Designing an antibody Fv against curlin

How can an antibody grip a surface where acidic side chains, polar amides and aromatic rings lie side by side? Charged and polar groups give up water at a cost unless they find partners, while rings offer surface to pack against. That was the problem posed by this site on curlin from Microbulbifer sp. A4B17.

The target sequence: MMKNIAPLSAGTALAIISHGAIADSNTATVYQEGISNTATAVQSDPTATNNTIDQTQIGDNNTSYAEQSANSDGGTIIHIQTGDMNNAESYQDNSVGAYIEINQGDNNQYVFTNQSFIDGSSMSITQDGDGQTAIANQVGTANIGNIFQ

The starting Fv: VH: EVQLQESGPSLVKPSQTLSLTCSVTGDSITDGYQSWIRKFPGNKLEYMGYISSKGSTYYHPSLKSRISITRDTSKNQHYLQLSSVTTEDTATYYCANGELEYWGEGTLVTVSA VL: DIVLTQSPATLSVTPGDSVSLSCRASQSVRKKFHWYQQKSHESPRLLIKYAFMLESGIPSRFSGSGSGTDFTLSINSVETEDFGMYFCQQNYNLPFTFGGGTKLEIK

All structures and binding effects described here were predicted by computer, and none was measured at the bench. Binder residues carry HC or LC for heavy or light chain, and unprefixed residues belong to curlin. Numbering is sequential along each chain. In each round, a script made substitutions in the best design so far, called the parent.

1. HC Lys54 to Arg in CDR-H2, together with HC Glu99 to Asp in CDR-H3, was predicted to be helpful. The arginine kept the salt bridge to curlin's Asp119 and also reached Val96, while the shorter acid still lay against Phe117 and Val139. The added packing may explain the gain, although neither substitution was tested alone. Both were carried forward.

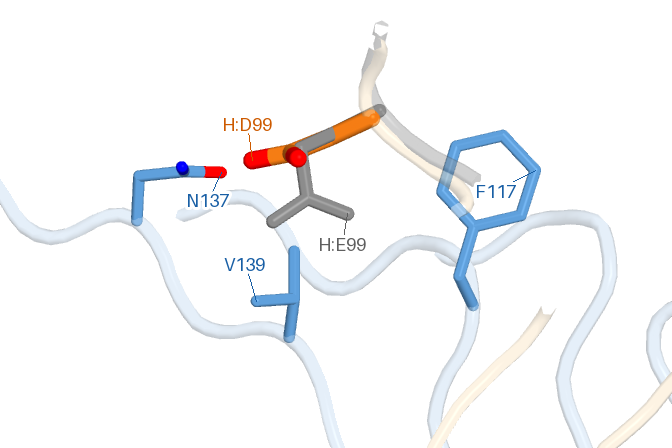
HC Glu99 to Asp, with the old side chain gray, the new one orange, and curlin's Phe117, Asn137 and Val139 blue. Here and below, any dashes link polar atoms that lie close in one sampled model; the description keeps to bonds found in a majority of the models.

2. HC Ser53 to Phe in CDR-H2, HC Gly98 to Pro in CDR-H3 and LC Tyr50 to Phe in CDR-L2 were predicted to be harmless together, but no improvement. HC Phe53 traded a hydrogen bond to Asp119 for packing on Thr141, and the proline settled against Phe117. LC Phe50 kept its packing without the bond to Asn114. Elsewhere, HC Asp31 lost its hydrogen bonds to Thr141. Gains and losses perhaps cancelled, and the parent stayed.

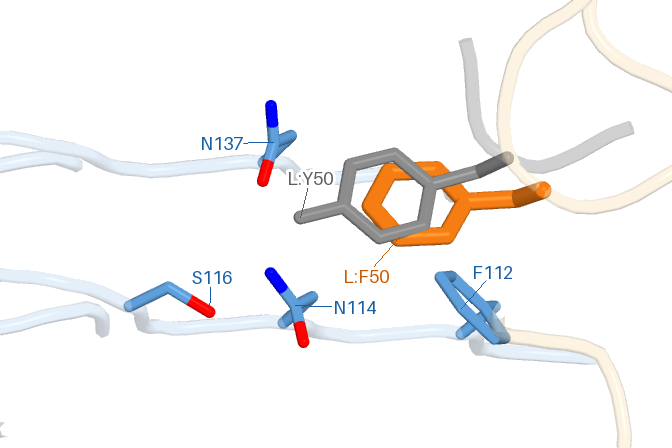
LC Tyr50 to Phe, beside curlin's Phe112, Asn114, Ser116 and Asn137.

3. Pairing HC Tyr33 to Glu in CDR-H1 with LC Asn91 to Gln in CDR-L3 was predicted to be very harmful. The tyrosine had rested on Asn94 and Phe117 and hydrogen-bonded to the Asn94 backbone; glutamate retained only Phe117. HC Tyr50 also lost its bond to Asn71. Either light-chain amide merely grazed Asp93, so the missing ring seemed the likelier cause. Neither substitution was kept.

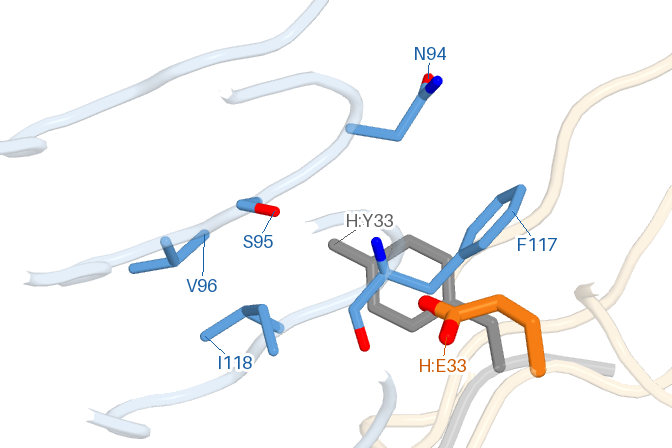
HC Tyr33 to Glu, with curlin's Asn94, Val96 and Phe117.

4. HC Ser53 to Thr with LC Tyr50 to Phe was predicted to be helpful. Threonine preserved the hydrogen bond to Asp119 and added packing there, plausibly through its extra methyl group. The phenylalanine still covered Phe112, Asn114 and Asn137, suggesting that the tyrosine's bond to Asn114 was dispensable. This design became the parent.

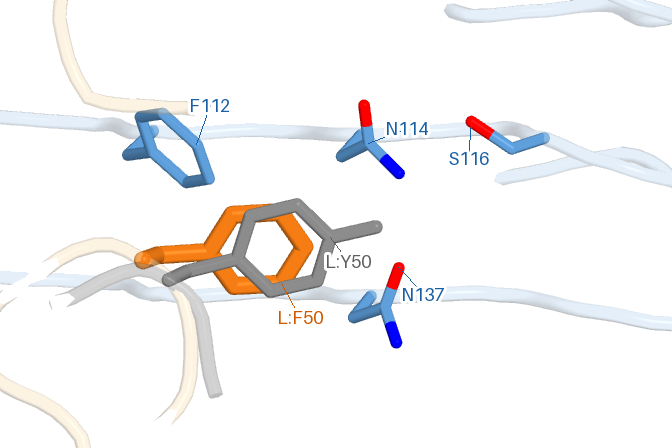
LC Tyr50 to Phe, among curlin's Phe112, Asn114, Ser116 and Asn137.

5. Next came HC Tyr58 to Phe in CDR-H2 and LC Leu94 to Phe in CDR-L3, a pair predicted to be harmful. HC Phe58 made fuller contact with Asn71, but LC Phe94 found no stable partner where leucine had touched Ala70. A rigid ring may have fitted that loop poorly. The parent was retained.

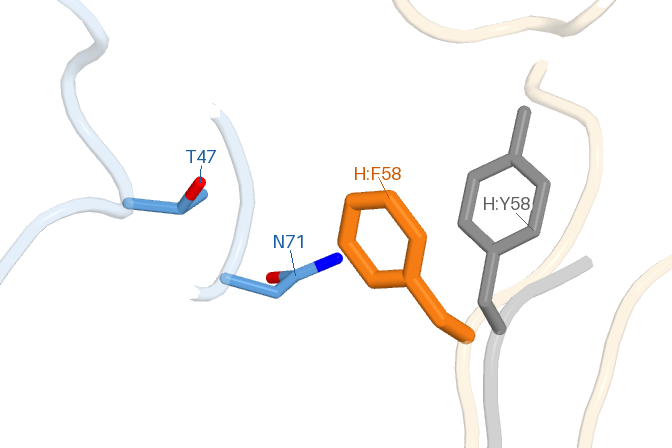
HC Tyr58 to Phe, with curlin's Thr47 and Asn71.

6. HC Gly98 to Phe, HC Asp99 to Asn and, in CDR-L2, LC Phe52 to Tyr were together predicted to be strongly harmful. In the parent, the glycine brushed Phe117, the aspartate lay on Phe117 and Val139, and the phenylalanine met Ile135. The variant could not be placed reliably on curlin, so contacts offered no explanation. It was discarded.

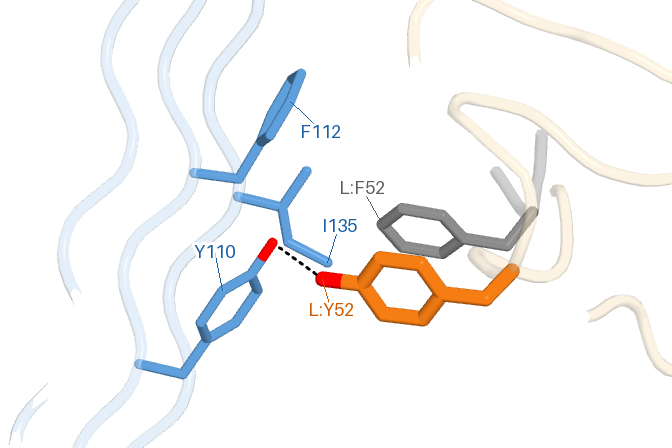
LC Phe52 to Tyr, with curlin's Tyr110, Phe112 and Ile135.

7. The combination of HC Tyr33 to Thr, HC Thr53 to Lys and HC Asp99 to Trp was predicted to be very harmful. The original residues had engaged Asn94, Phe117, Asp119 and Val139, all in curlin's loops. No trustworthy arrangement of the new complex emerged, which left the cause unresolved, and the parent stood.

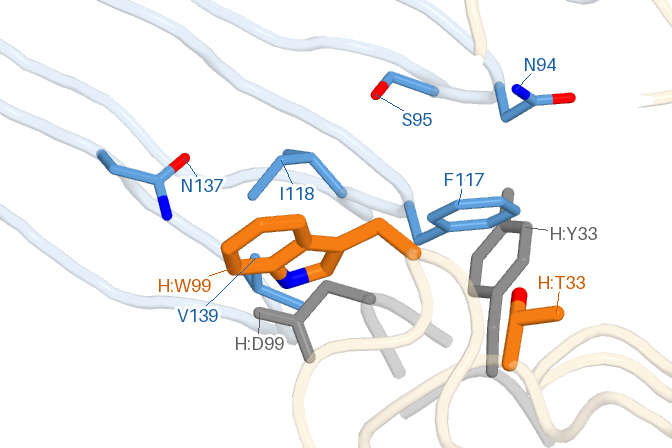
HC Asp99 to Trp and HC Tyr33 to Thr, with curlin's Asn94, Phe117 and Val139.

8. HC Tyr33 to Phe, LC Lys32 to Ile in CDR-L1 and LC Phe50 to His made a set predicted to be severely harmful. Packing survived at each position, and histidine added a hydrogen bond to Asn114. However, HC Phe33 lacked the hydroxyl that had bonded to the Asn94 backbone, and isoleucine gave up the lysine's salt bridge to Asp93 and bond to Asn114. Packing apparently could not replace those polar links. The set was dropped.

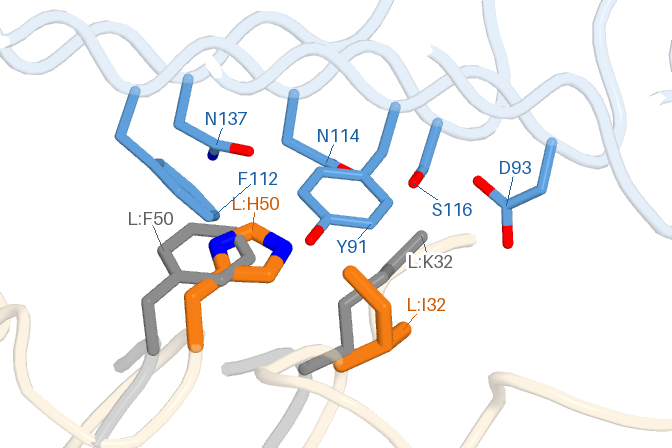
LC Phe50 to His and LC Lys32 to Ile, with curlin's Tyr91, Asp93, Phe112 and Asn114.

9. HC Ser56 to Asp in CDR-H2, plus LC Asn91 to Gln and LC Tyr92 to Arg in CDR-L3, was predicted to be helpful. Where tyrosine had hydrogen-bonded to Glu67, arginine formed a salt bridge and also bonded to Tyr65. Glutamine, longer than asparagine, now reached Asp93 and Ser116 with hydrogen bonds, as it had not in round 3. Neither HC Ser56 nor its replacement made lasting contact. Better pairing with curlin's acids was a plausible reason, and all three substitutions entered the parent.

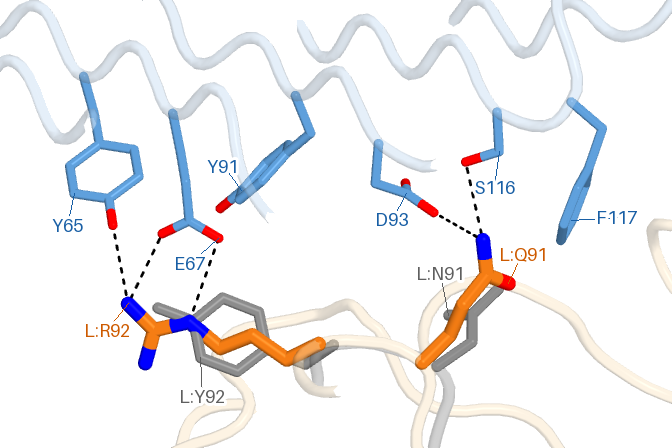
LC Tyr92 to Arg and LC Asn91 to Gln, with curlin's Tyr65, Glu67, Asp93 and Ser116.

10. Changing HC Thr53 to Glu and HC Arg54 to Asn was predicted to be harmful. Asparagine lost the salt bridge to Asp119 and the packing on Val96. Glutamate found a hydrogen bond to Thr141 but brought negative charge close to Asp119. Attraction had probably given way to repulsion, and the pair was set aside.

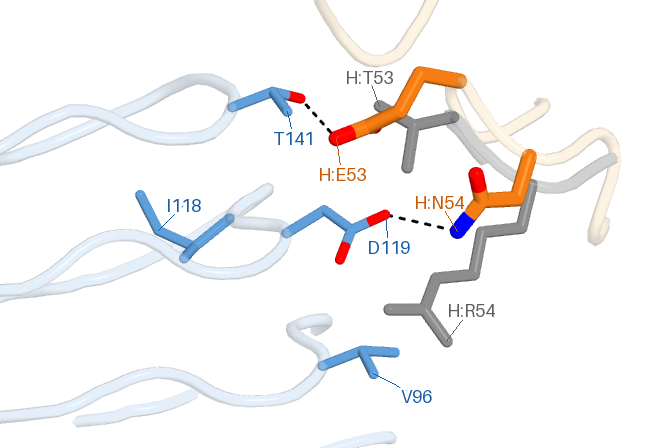
HC Thr53 to Glu and HC Arg54 to Asn, with curlin's Val96, Asp119 and Thr141.

11. LC Phe50 to Ile, LC Arg92 to Lys and LC Leu94 to Phe were jointly predicted to be very harmful. Isoleucine no longer reached Asn137, lysine held Glu67 but missed Tyr65, and the new phenylalanine only skimmed Ala70 and Asn71. HC Tyr50 and LC Phe96 also came away from Phe117. These losses seemingly outweighed some new packing elsewhere, so the parent remained.

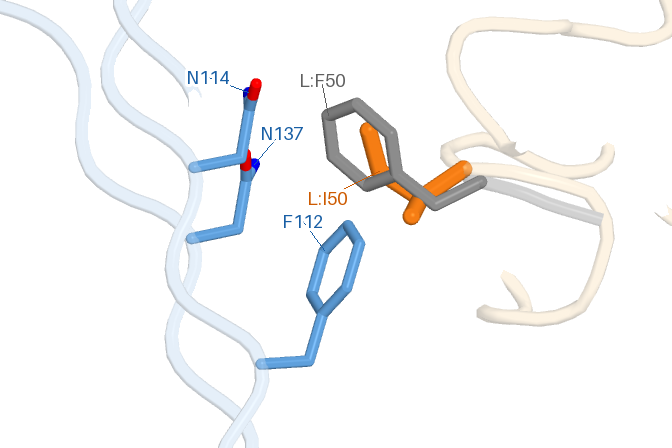
LC Phe50 to Ile, beside curlin's Phe112, Asn114 and Asn137.

12. This round combined HC Gly98 to Asn with LC Leu94 to Tyr and was predicted to be strongly harmful. Yet asparagine gained packing on Phe117, and tyrosine kept Ala70 while hydrogen-bonding to Asn71 and Asn94. The local contacts did not explain the result. The cost may have fallen elsewhere, since LC Phe96 left Phe117 and LC Arg30 stopped packing against Tyr91. Both substitutions were rejected.

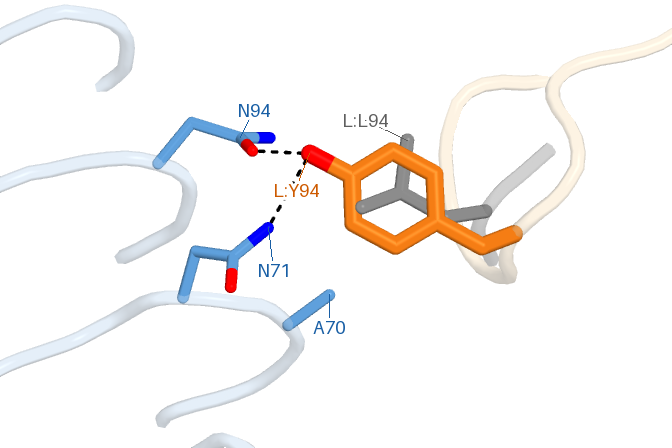
LC Leu94 to Tyr, with curlin's Ala70, Asn71 and Asn94.

13. In CDR-L1, LC Arg30 to Val with LC Lys32 to Met was predicted to be harmful. Both replacements still touched Tyr91, but the salt bridges to Glu89 and Asp93 vanished, along with hydrogen bonds to Tyr91 and Asn114. Nonpolar side chains presumably served this acidic strand poorly. The parent was unchanged.

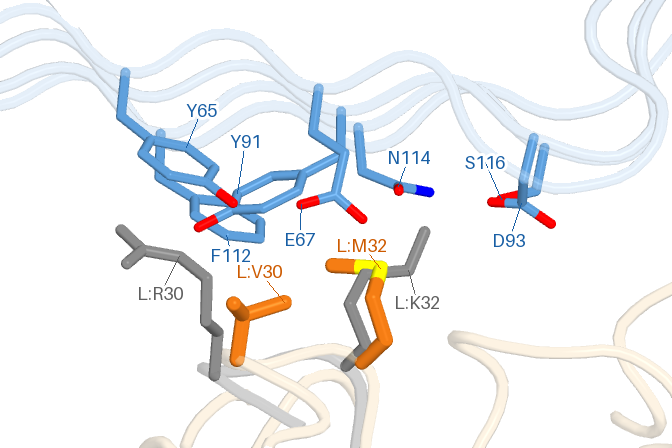
LC Lys32 to Met and LC Arg30 to Val, with curlin's Tyr65, Tyr91, Asp93 and Asn114.

14. HC Thr30 to Glu and HC Gly32 to Leu in CDR-H1, joined by HC Gly98 to Trp, were predicted to be harmful. Both CDR-H1 positions lost their faint contact with Thr141, while tryptophan leaned on Phe117. Replacing glycines might have strained the loops, but the contacts gave no clear cause. None was carried forward.

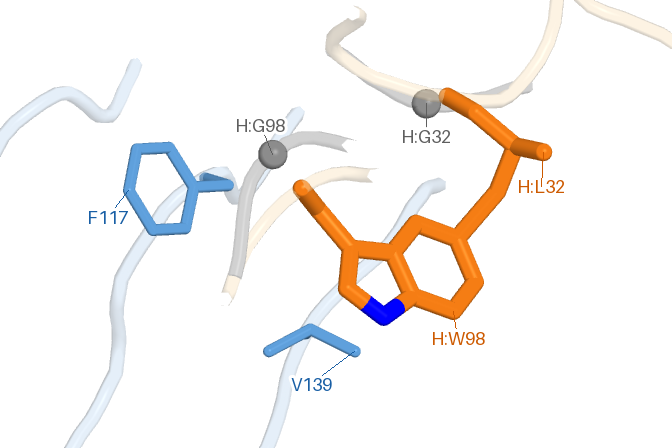
HC Gly98 to Trp and HC Gly32 to Leu, with curlin's Phe117 and Val139.

15. Together, LC Arg92 to Asp and LC Leu94 to Met were predicted to be harmful. Methionine maintained contact with Ala70, but aspartate surrendered the links to Tyr65 and Glu67 and placed a like charge beside the latter. LC Arg30 also lost its salt bridge to Glu89, and LC Lys32 its bond to Asn114. Charge reversal was the likelier culprit, and the parent stayed.

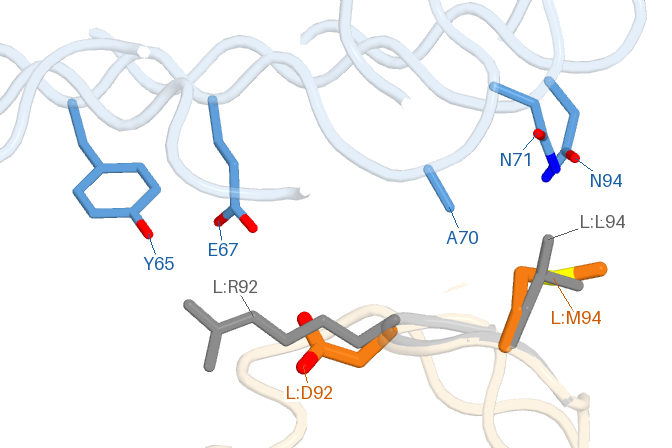
LC Leu94 to Met and LC Arg92 to Asp, with curlin's Tyr65, Glu67 and Ala70.

The best design overall came from round 9: VH: EVQLQESGPSLVKPSQTLSLTCSVTGDSITDGYQSWIRKFPGNKLEYMGYISTRGDTYYHPSLKSRISITRDTSKNQHYLQLSSVTTEDTATYYCANGDLEYWGEGTLVTVSA VL: DIVLTQSPATLSVTPGDSVSLSCRASQSVRKKFHWYQQKSHESPRLLIKFAFMLESGIPSRFSGSGSGTDFTLSINSVETEDFGMYFCQQQRNLPFTFGGGTKLEIK

It carried HC Thr53, HC Arg54, HC Asp56, HC Asp99, LC Phe50, LC Gln91 and LC Arg92. Its interface was modelled with confidence, and it was predicted to be far better than the start.

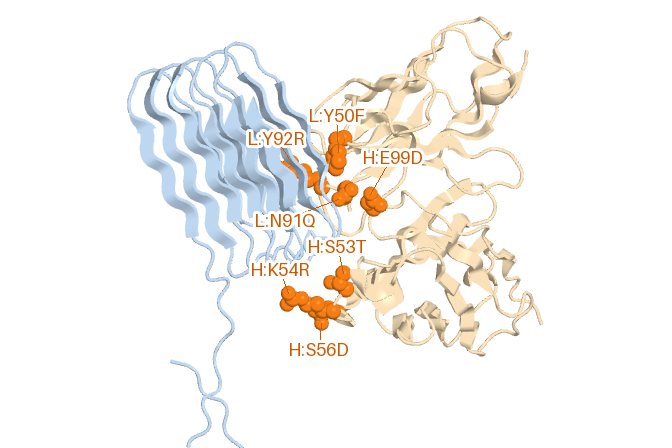
The whole final complex, with curlin pale blue, the binder pale orange and the side chains that differ from the start as orange spheres.

What, then, did this target want? The predictions favored positive side chains facing its acids: LC Arg30 and LC Lys31 at Glu89, LC Lys32 at Asp93, LC Arg92 at Glu67, and HC Arg54 at Asp119. Beside them, they favored neutral hydrogen-bonding partners, HC Thr53 and LC Gln91. Rings supplied much of the packing, with HC Tyr33 and HC Tyr50 also bonding to Asn94, LC Phe96 meeting Phe117, and LC Phe50 covering Phe112, Asn114 and Asn137.

Because substitutions came in groups, the lessons for single positions remained inferences. The predictions disfavored acids next to Glu67 or Asp119, nonpolar replacements for the basic CDR-L1 residues, and every set that replaced HC Tyr33 or LC Leu94. No set that enlarged HC Gly98 helped, although the one containing proline was harmless. Above all, they favored adding contacts while leaving the existing salt bridges and aromatic packing in place.